The target is ABC-three component system middle component 7 from Acinetobacter, or possibly one domain of it.

Target sequence: MITPNKTIPLKSSVIYKCIYILEKDFESIYLVDLYRDIISKFDGVDEFLYSIDVLFLLNLVDVDFELGKISRC

Starting minibinder: MSKEQLERLYYLADIPEEELDDYLEEKAKEIIKVLDKGFGFSDEEKKNMIKKMSKKKRKKFRKELKELKKEIEENQ

This is the structural model for those sequences.
């Protein structure tokens, strides 16, 4: 439950959108499958891309571009 | 949050906007290549995806990083 006195904007925040990815139950998943499953939670593909970038930069996920998979670190 | 993760967050909050934009654009291109194999995007769609994310979303993202940095500093 999200309270109204938080300093970060609620559901529109890119950092908050990262939580949608982390809440998915996976250790490793194809990017295509992840995208298909959760893209409706994002304001277009660009928010999805930003969220992946944030998680990657924070060392919370790793992306294998050859296999097309994203994994939990 | 690990010490390493905090250092990366602080680095991203302080780098010049141009460097952040280049980094995000490079990673976005790689992710789009993967998605393209599954969905078959047109060349114009791929270019528009990258174009739209380089201005407005970069400013929003950087603002959120700075706010997160402040919250972490206040909770120490």
């Amino acid at each position: 439950m999200i309270t109204p006195n938080k300093t970060i904007p609620l559901k529109s925040s890119v950092i908050y959108k990262c939580i949608y990815i982390l809440e998915k139950d996976f250790e490793s998943i194809y990017l295509v499958d992840l995208y298909r499953d959760i893209i409706s939670k994002f304001d277009g593909v660009d928010e999805f891309l930003y969220s992946i970038d944030v998680l990657f930069l924070l060392n919370l996920v790793d992306v294998d571009f050859e296999l097309g998979k994203i994994s939990r670190c | 949050m690990s010490k390493e993760q905090l250092e990366r967050l602080y680095y991203l909050a302080d780098i010049p906007e141009e460097e952040l934009d280049d980094y995000l654009e490079e990673k976005a291109k790689e992710i789009i290549k993967v998605l393209d194999k599954g969905f078959g995007f047109s060349d114009e769609e791929k270019k528009n995806m990258i174009k739209k994310m380089s201005k407005k979303k970069r400013k929003k993202f950087r603002k959120e990083l700075k706010e997160l940095k402040k919250e972490i500093e206040e909770n120490q």

Every structure here is a computed model of binder and target together, and every outcome is a prediction, not a measurement.

What happens with I32→T, at a position on the binder's second helix that rests against target L49?

The design comes out behind the starting one in the prediction, so the start remains the running best. The model finds no reliable placement for the variant. Threonine is smaller and more polar than isoleucine, and probably makes a poorer partner for a leucine.

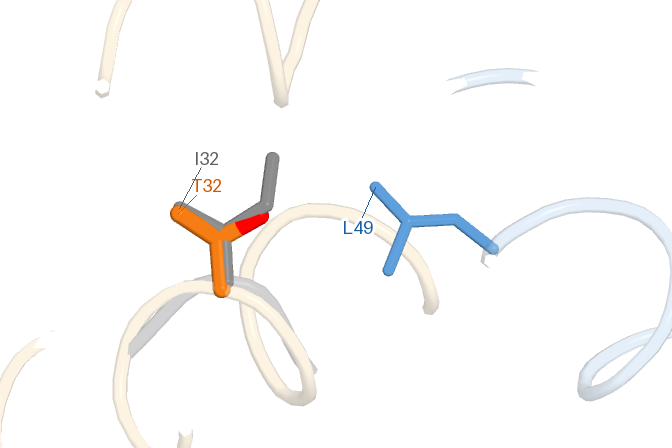
Binder I32→T beside target L49, with the old side chain gray, the new one orange and the target's residues blue. The close-ups each come from a single predicted structure, whose polar contacts are dashed; the text follows the consensus of the predictions, so the two can differ.

Binder L12, on the first helix, touches target L57, and binder F61, on the fourth, touches target V54. How does L12→F + F61→M fare?

It finishes about level with the running best in the prediction, and neither change is kept. F12 still meets target L57, while M61 reaches target Y50 as well as V54. These hydrophobic swaps may both be tolerated, or their effects may cancel.

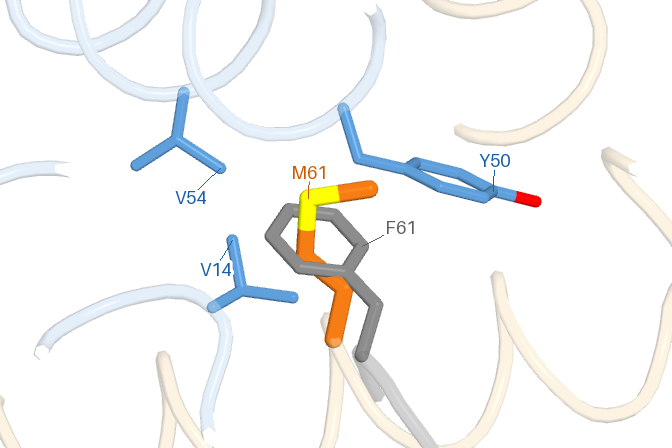
Binder F61→M with target V14, Y50 and V54.

On the fourth helix, binder E64 lies against target S13 and I15 and hydrogen-bonds to the backbone of V14 and I15. What does E64→W do?

By the model, it makes binding less likely than for the running best, so E64 stays. No dependable complex emerges. A carboxylate can accept hydrogen bonds from backbone NH groups, a job the bulky indole presumably cannot take over.

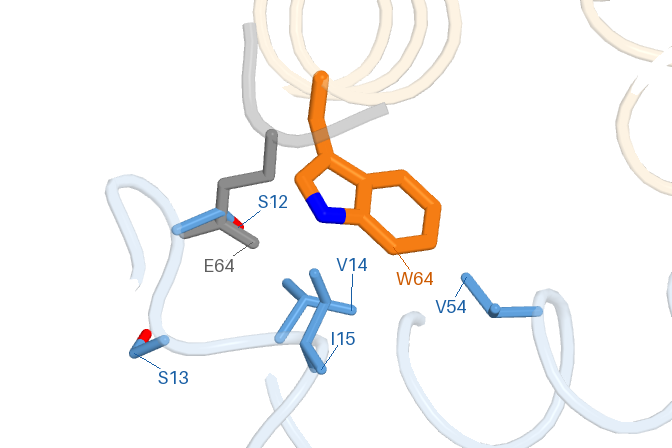
Binder E64→W with target S12, S13, V14, I15 and V54.

Binder K27, on the second helix, leans on target F56. Where does K27→T leave the design?

It comes out ahead in the prediction and becomes the running best. T27 keeps the contact with target F56 and adds D53, while binder L24, I31 and L35 pick up target L57, D53 and F48, respectively. The shorter side chain may let this helix settle closer.

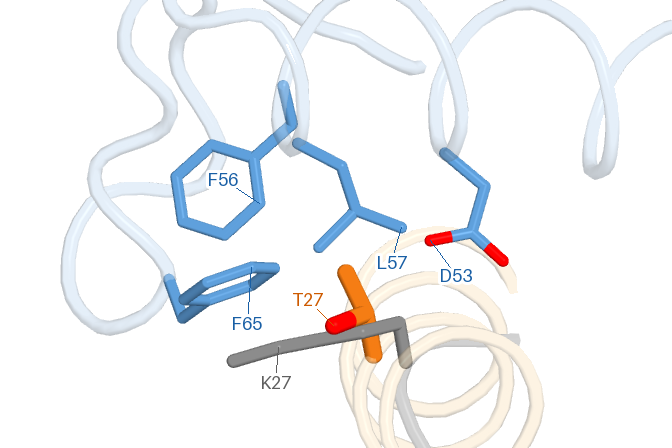
Binder K27→T with target D53, F56, L57 and F65.

What about E64→D, which shortens the binder glutamate that lies along target S13 to I15 and bonds to the backbone there?

The prediction puts this design behind the running best, and the change is dropped. Its position on the target is uncertain. Aspartate keeps the charge but is one carbon shorter, which suggests that the backbone hydrogen bonds depend on reach as well as chemistry.

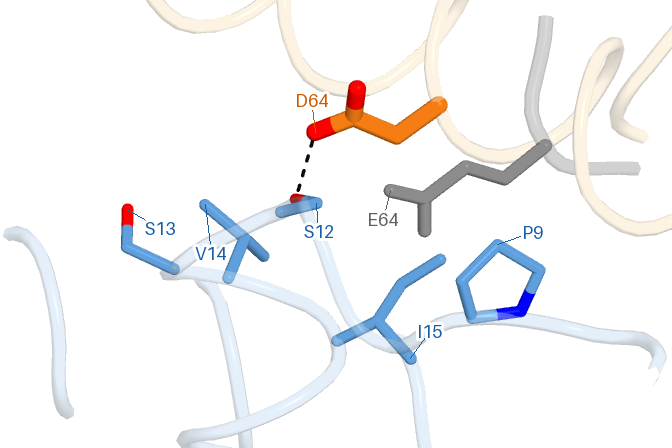
Binder E64→D with target P9, S12, S13, V14 and I15.

Binder R8, on the first helix, hydrogen-bonds to the backbone of target L57 and touches L58. Binder E30, on the second, rests on target F65. What follows from R8→M + E30→L?

The design falls far behind the running best in the prediction, and both changes are discarded. The model cannot place it with confidence. Methionine cannot donate arginine's hydrogen bond, a plausible cost, but this design does not separate the two changes.

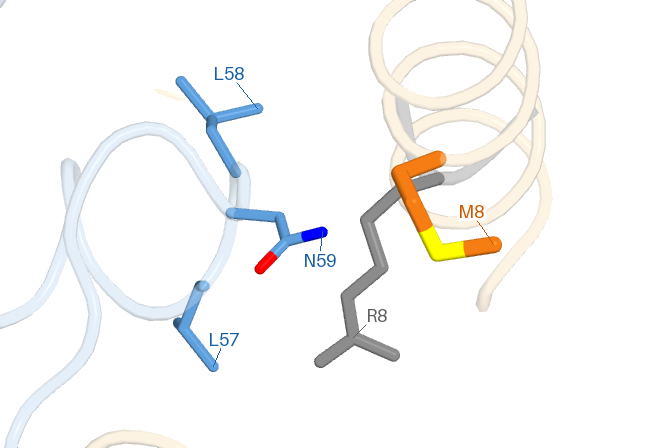
Binder R8→M, overlaid on the earlier design's pose, with target L57, L58 and N59.

Binder G38, on the second helix, only grazes target V32 and R36. How does G38→I compare with the running best?

It is less likely to bind, by the model, and is not kept. No convincing arrangement of the two proteins is found. A large, beta-branched side chain may need more room than this spot offers.

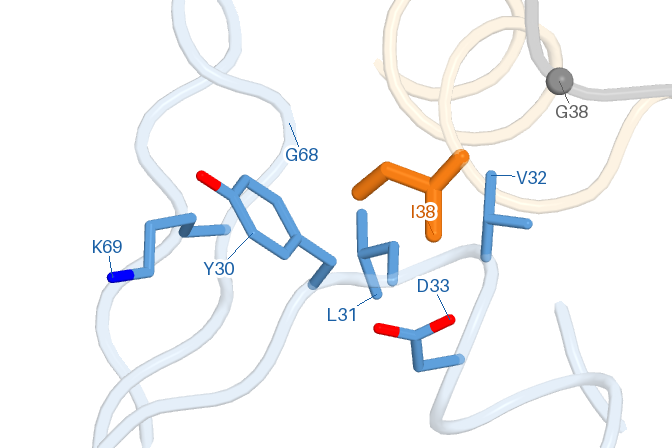
Binder G38→I, overlaid on the earlier design's pose, with target residues including L31, V32 and G68.

Binder A28, also on the second helix, makes slight contact with target D53. What is the effect of A28→F?

The design moves ahead in the prediction and takes over as the running best. F28 lies against target L49, Y50 and D53, and its backbone hydrogen-bonds to D53. Binder T27 now bonds to that aspartate too, while binder I32 loses target L49. The ring probably covers hydrophobic surface that alanine cannot reach.

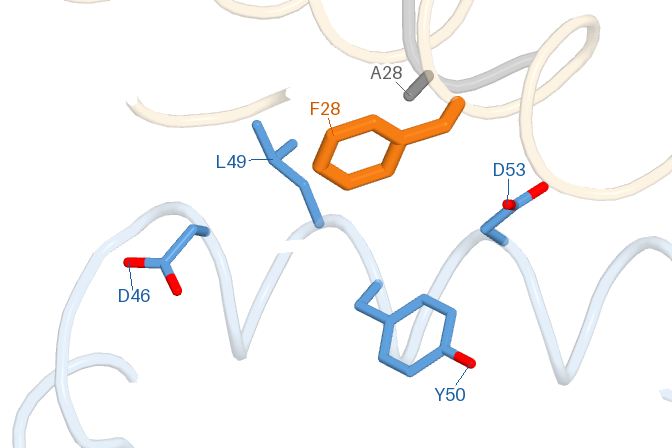
Binder A28→F with target D46, L49, Y50 and D53.

On the fourth helix, binder L65 just brushes target L58. How does the model judge L65→M?

Binding is predicted to be far less likely than for the running best, so L65 stays. The variant has no trustworthy placement, and the faint original contact does not explain so large a drop. The leucine might support the binder's own fold.

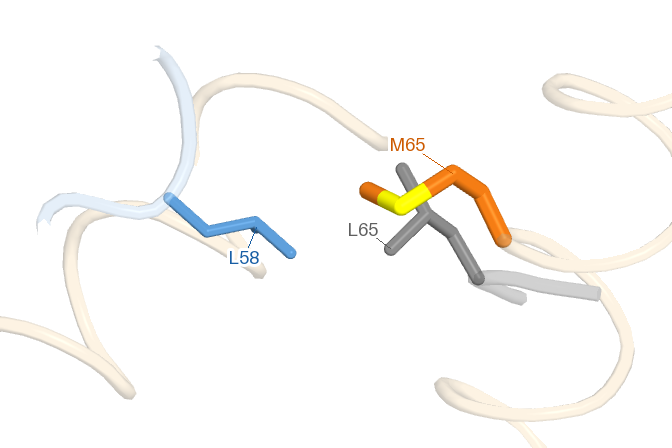
Binder L65→M beside target L58.

Binder I31, on the second helix, contacts target I52, D53 and F65, while binder F61 contacts target V14 and V54. What comes of I31→L + F61→L?

This design comes out far ahead in the prediction, and both changes enter the running best. Binder L31 keeps the isoleucine's partners and adds target L49 and V63, while L61 holds the same partners as the phenylalanine. Leucine's shape may fit better at position 31, but neither change is tested alone, so the gain belongs to the pair.

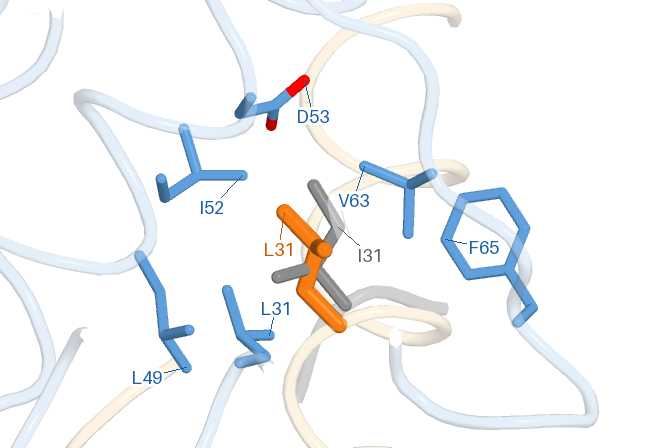
Binder I31→L with target L31, L49, I52, D53, V63 and F65.

Binder G38 still sits at the edge of contact with target V32. How does G38→A turn out?

By the model, the design is more likely to bind, and it becomes the running best. A38 rests against target V32, and binder M1 gains target L60. A methyl group seems to fit where isoleucine's bulk does not, and alanine also favors a helix more than glycine does.

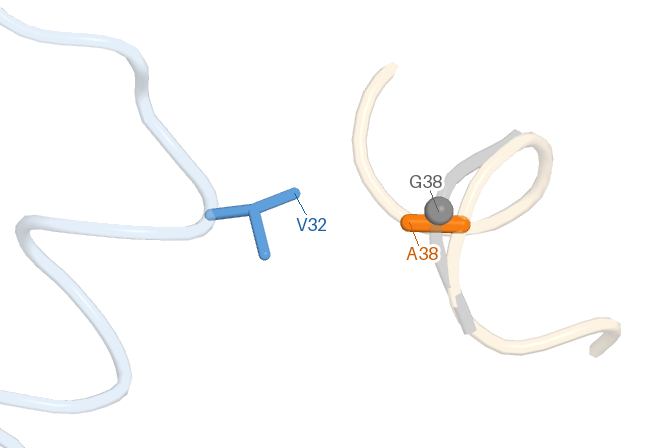
Binder G38→A beside target V32.

Binder F39, on the second helix, covers target V32 and Y35, and binder M53, in a loop, touches target Y50. Where does F39→E + M53→V land?

It lands far behind the running best in the prediction and is set aside. V53 still touches target Y50, but E39 gives up the ring's contacts and makes only a hydrogen bond from its backbone to target R36. Trading an aromatic ring for a charge beside a hydrophobic patch is the likelier cause, though the valine may contribute.

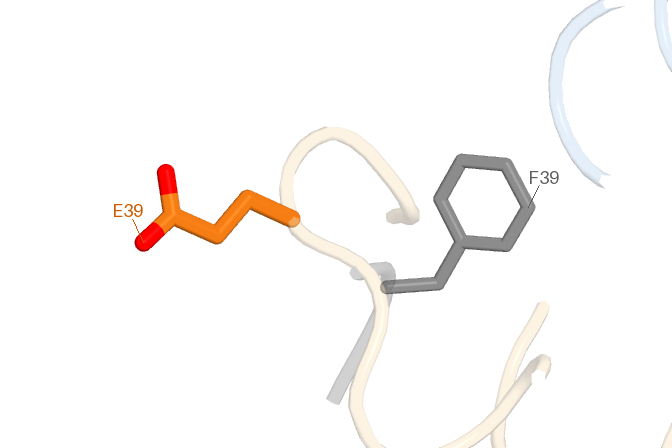
Binder F39→E, with the old binder overlaid on the new pose and no target residue near enough to draw.

Binder L24, on the second helix, meets target Y50 and L57. What does L24→Y bring?

The model rates this design far less likely to bind than the running best, and L24 is retained. Y24 keeps those partners and adds target D53 and V54, so the contacts alone do not explain the result. The larger ring may crowd the site or bury its hydroxyl unfavorably.

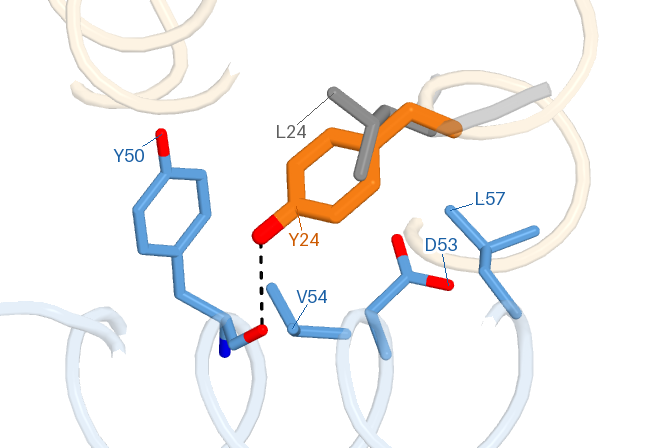
Binder L24→Y with target Y50, D53, V54 and L57.

With binder T27 sitting against target D53 and F56, how does T27→N do?

It trails the running best in the prediction, so threonine stays. N27 touches target F56 but not D53, as lysine does in the starting design. Threonine's compact, branched shape may suit this space better than either alternative.

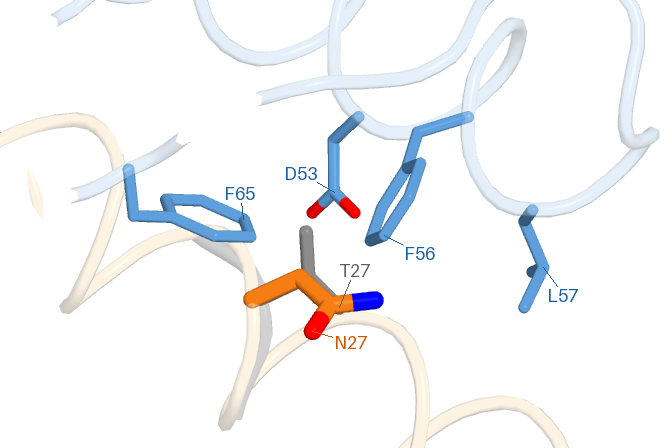
Binder T27→N with target D53, F56, L57 and F65.

Binder F28 now spans target D46, L49 and Y50, with its backbone bonded to target D53. What happens with F28→I?

The design comes out behind in the prediction, and the running best keeps F28. I28 touches target L49 and D53 but loses D46, Y50 and the hydrogen bond. Together with the alanine comparison, this suggests that the site rewards a broad ring over a smaller aliphatic group.

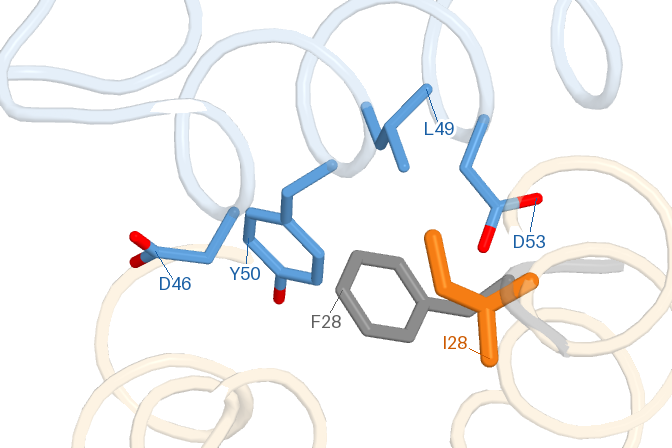
Binder F28→I with target D46, L49, Y50 and D53.

Binder E64 touches target S13 and I15 and bonds to the backbone of V14 and I15, while binder L65 skims target I15 and L58. How does E64→I + L65→N compare?

The prediction places it far behind the running best, and neither change is carried forward. The binder shifts on the target, I64 keeps only a contact with target I15, and N65 has no consistent partner. Losing the hydrogen bonds and losing the leucine could both matter, since single changes at each position also fall behind.

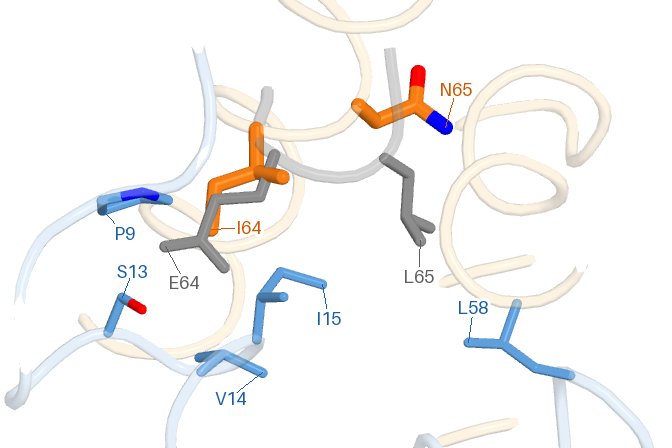
Binder E64→I + L65→N with target P9, S13, V14, I15 and L58.

Binder E30 lies against target F65. What is the result of E30→V?

Binding is less likely, by the model, and the running best is unchanged. V30 still touches target F65, so the contacts offer no explanation. Glutamate may simply suit the helix better, or help by keeping a charge on its surface.

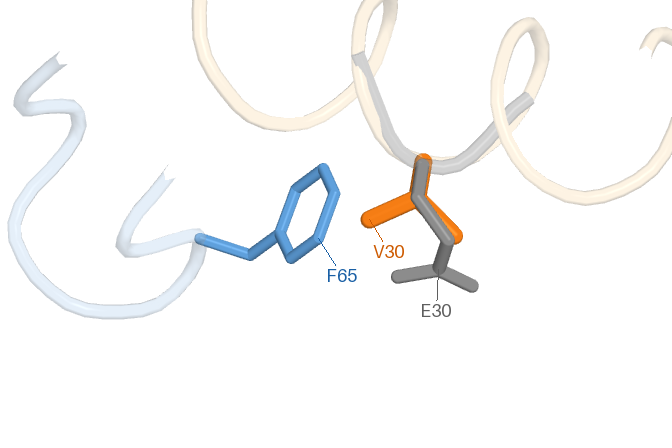
Binder E30→V beside target F65.

The best design overall carries K27→T + A28→F + I31→L + G38→A + F61→L. It comes out far ahead of the start in the prediction, and its interface is modelled with confidence.

Its sequence: MSKEQLERLYYLADIPEEELDDYLEETFKELIKVLDKAFGFSDEEKKNMIKKMSKKKRKKLRKELKELKKEIEENQ

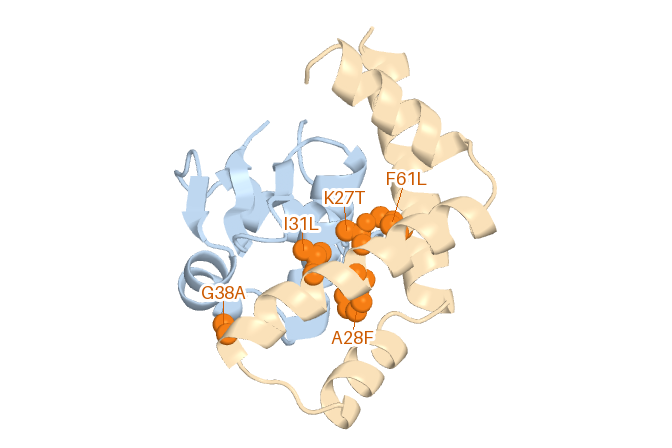
The whole final complex, with the target pale blue, the binder pale orange and side chains that differ from the start as orange spheres.

The predictions favor a binder whose second helix lays closely fitted, mostly hydrophobic side chains along the target. Position 28 does best with an aromatic ring over target L49 and Y50, and position 27 with a compact threonine against target D53 and F56. Leucines at binder positions 31 and 61 are favored as a pair, the first against target L49, I52, D53 and F65, the second against V14 and V54. Size matters nearby: alanine beats both glycine and isoleucine at position 38, and leucine far outdoes tyrosine at 24.

Among polar contacts, the predictions most clearly favor glutamate at binder position 64, long enough to reach the backbone of target V14 and I15. Binder R8, bonded to the backbone of target L57, and binder F39, over target V32 and Y35, also look worth keeping, though each is changed only alongside another residue.

By the model, the things to avoid are extra bulk at binder positions 24 and 38, a smaller side chain at 28, and a shorter or uncharged one at 64. Replacing binder E30, I32 or L65 also carries a predicted cost, even though their contacts with the target look modest.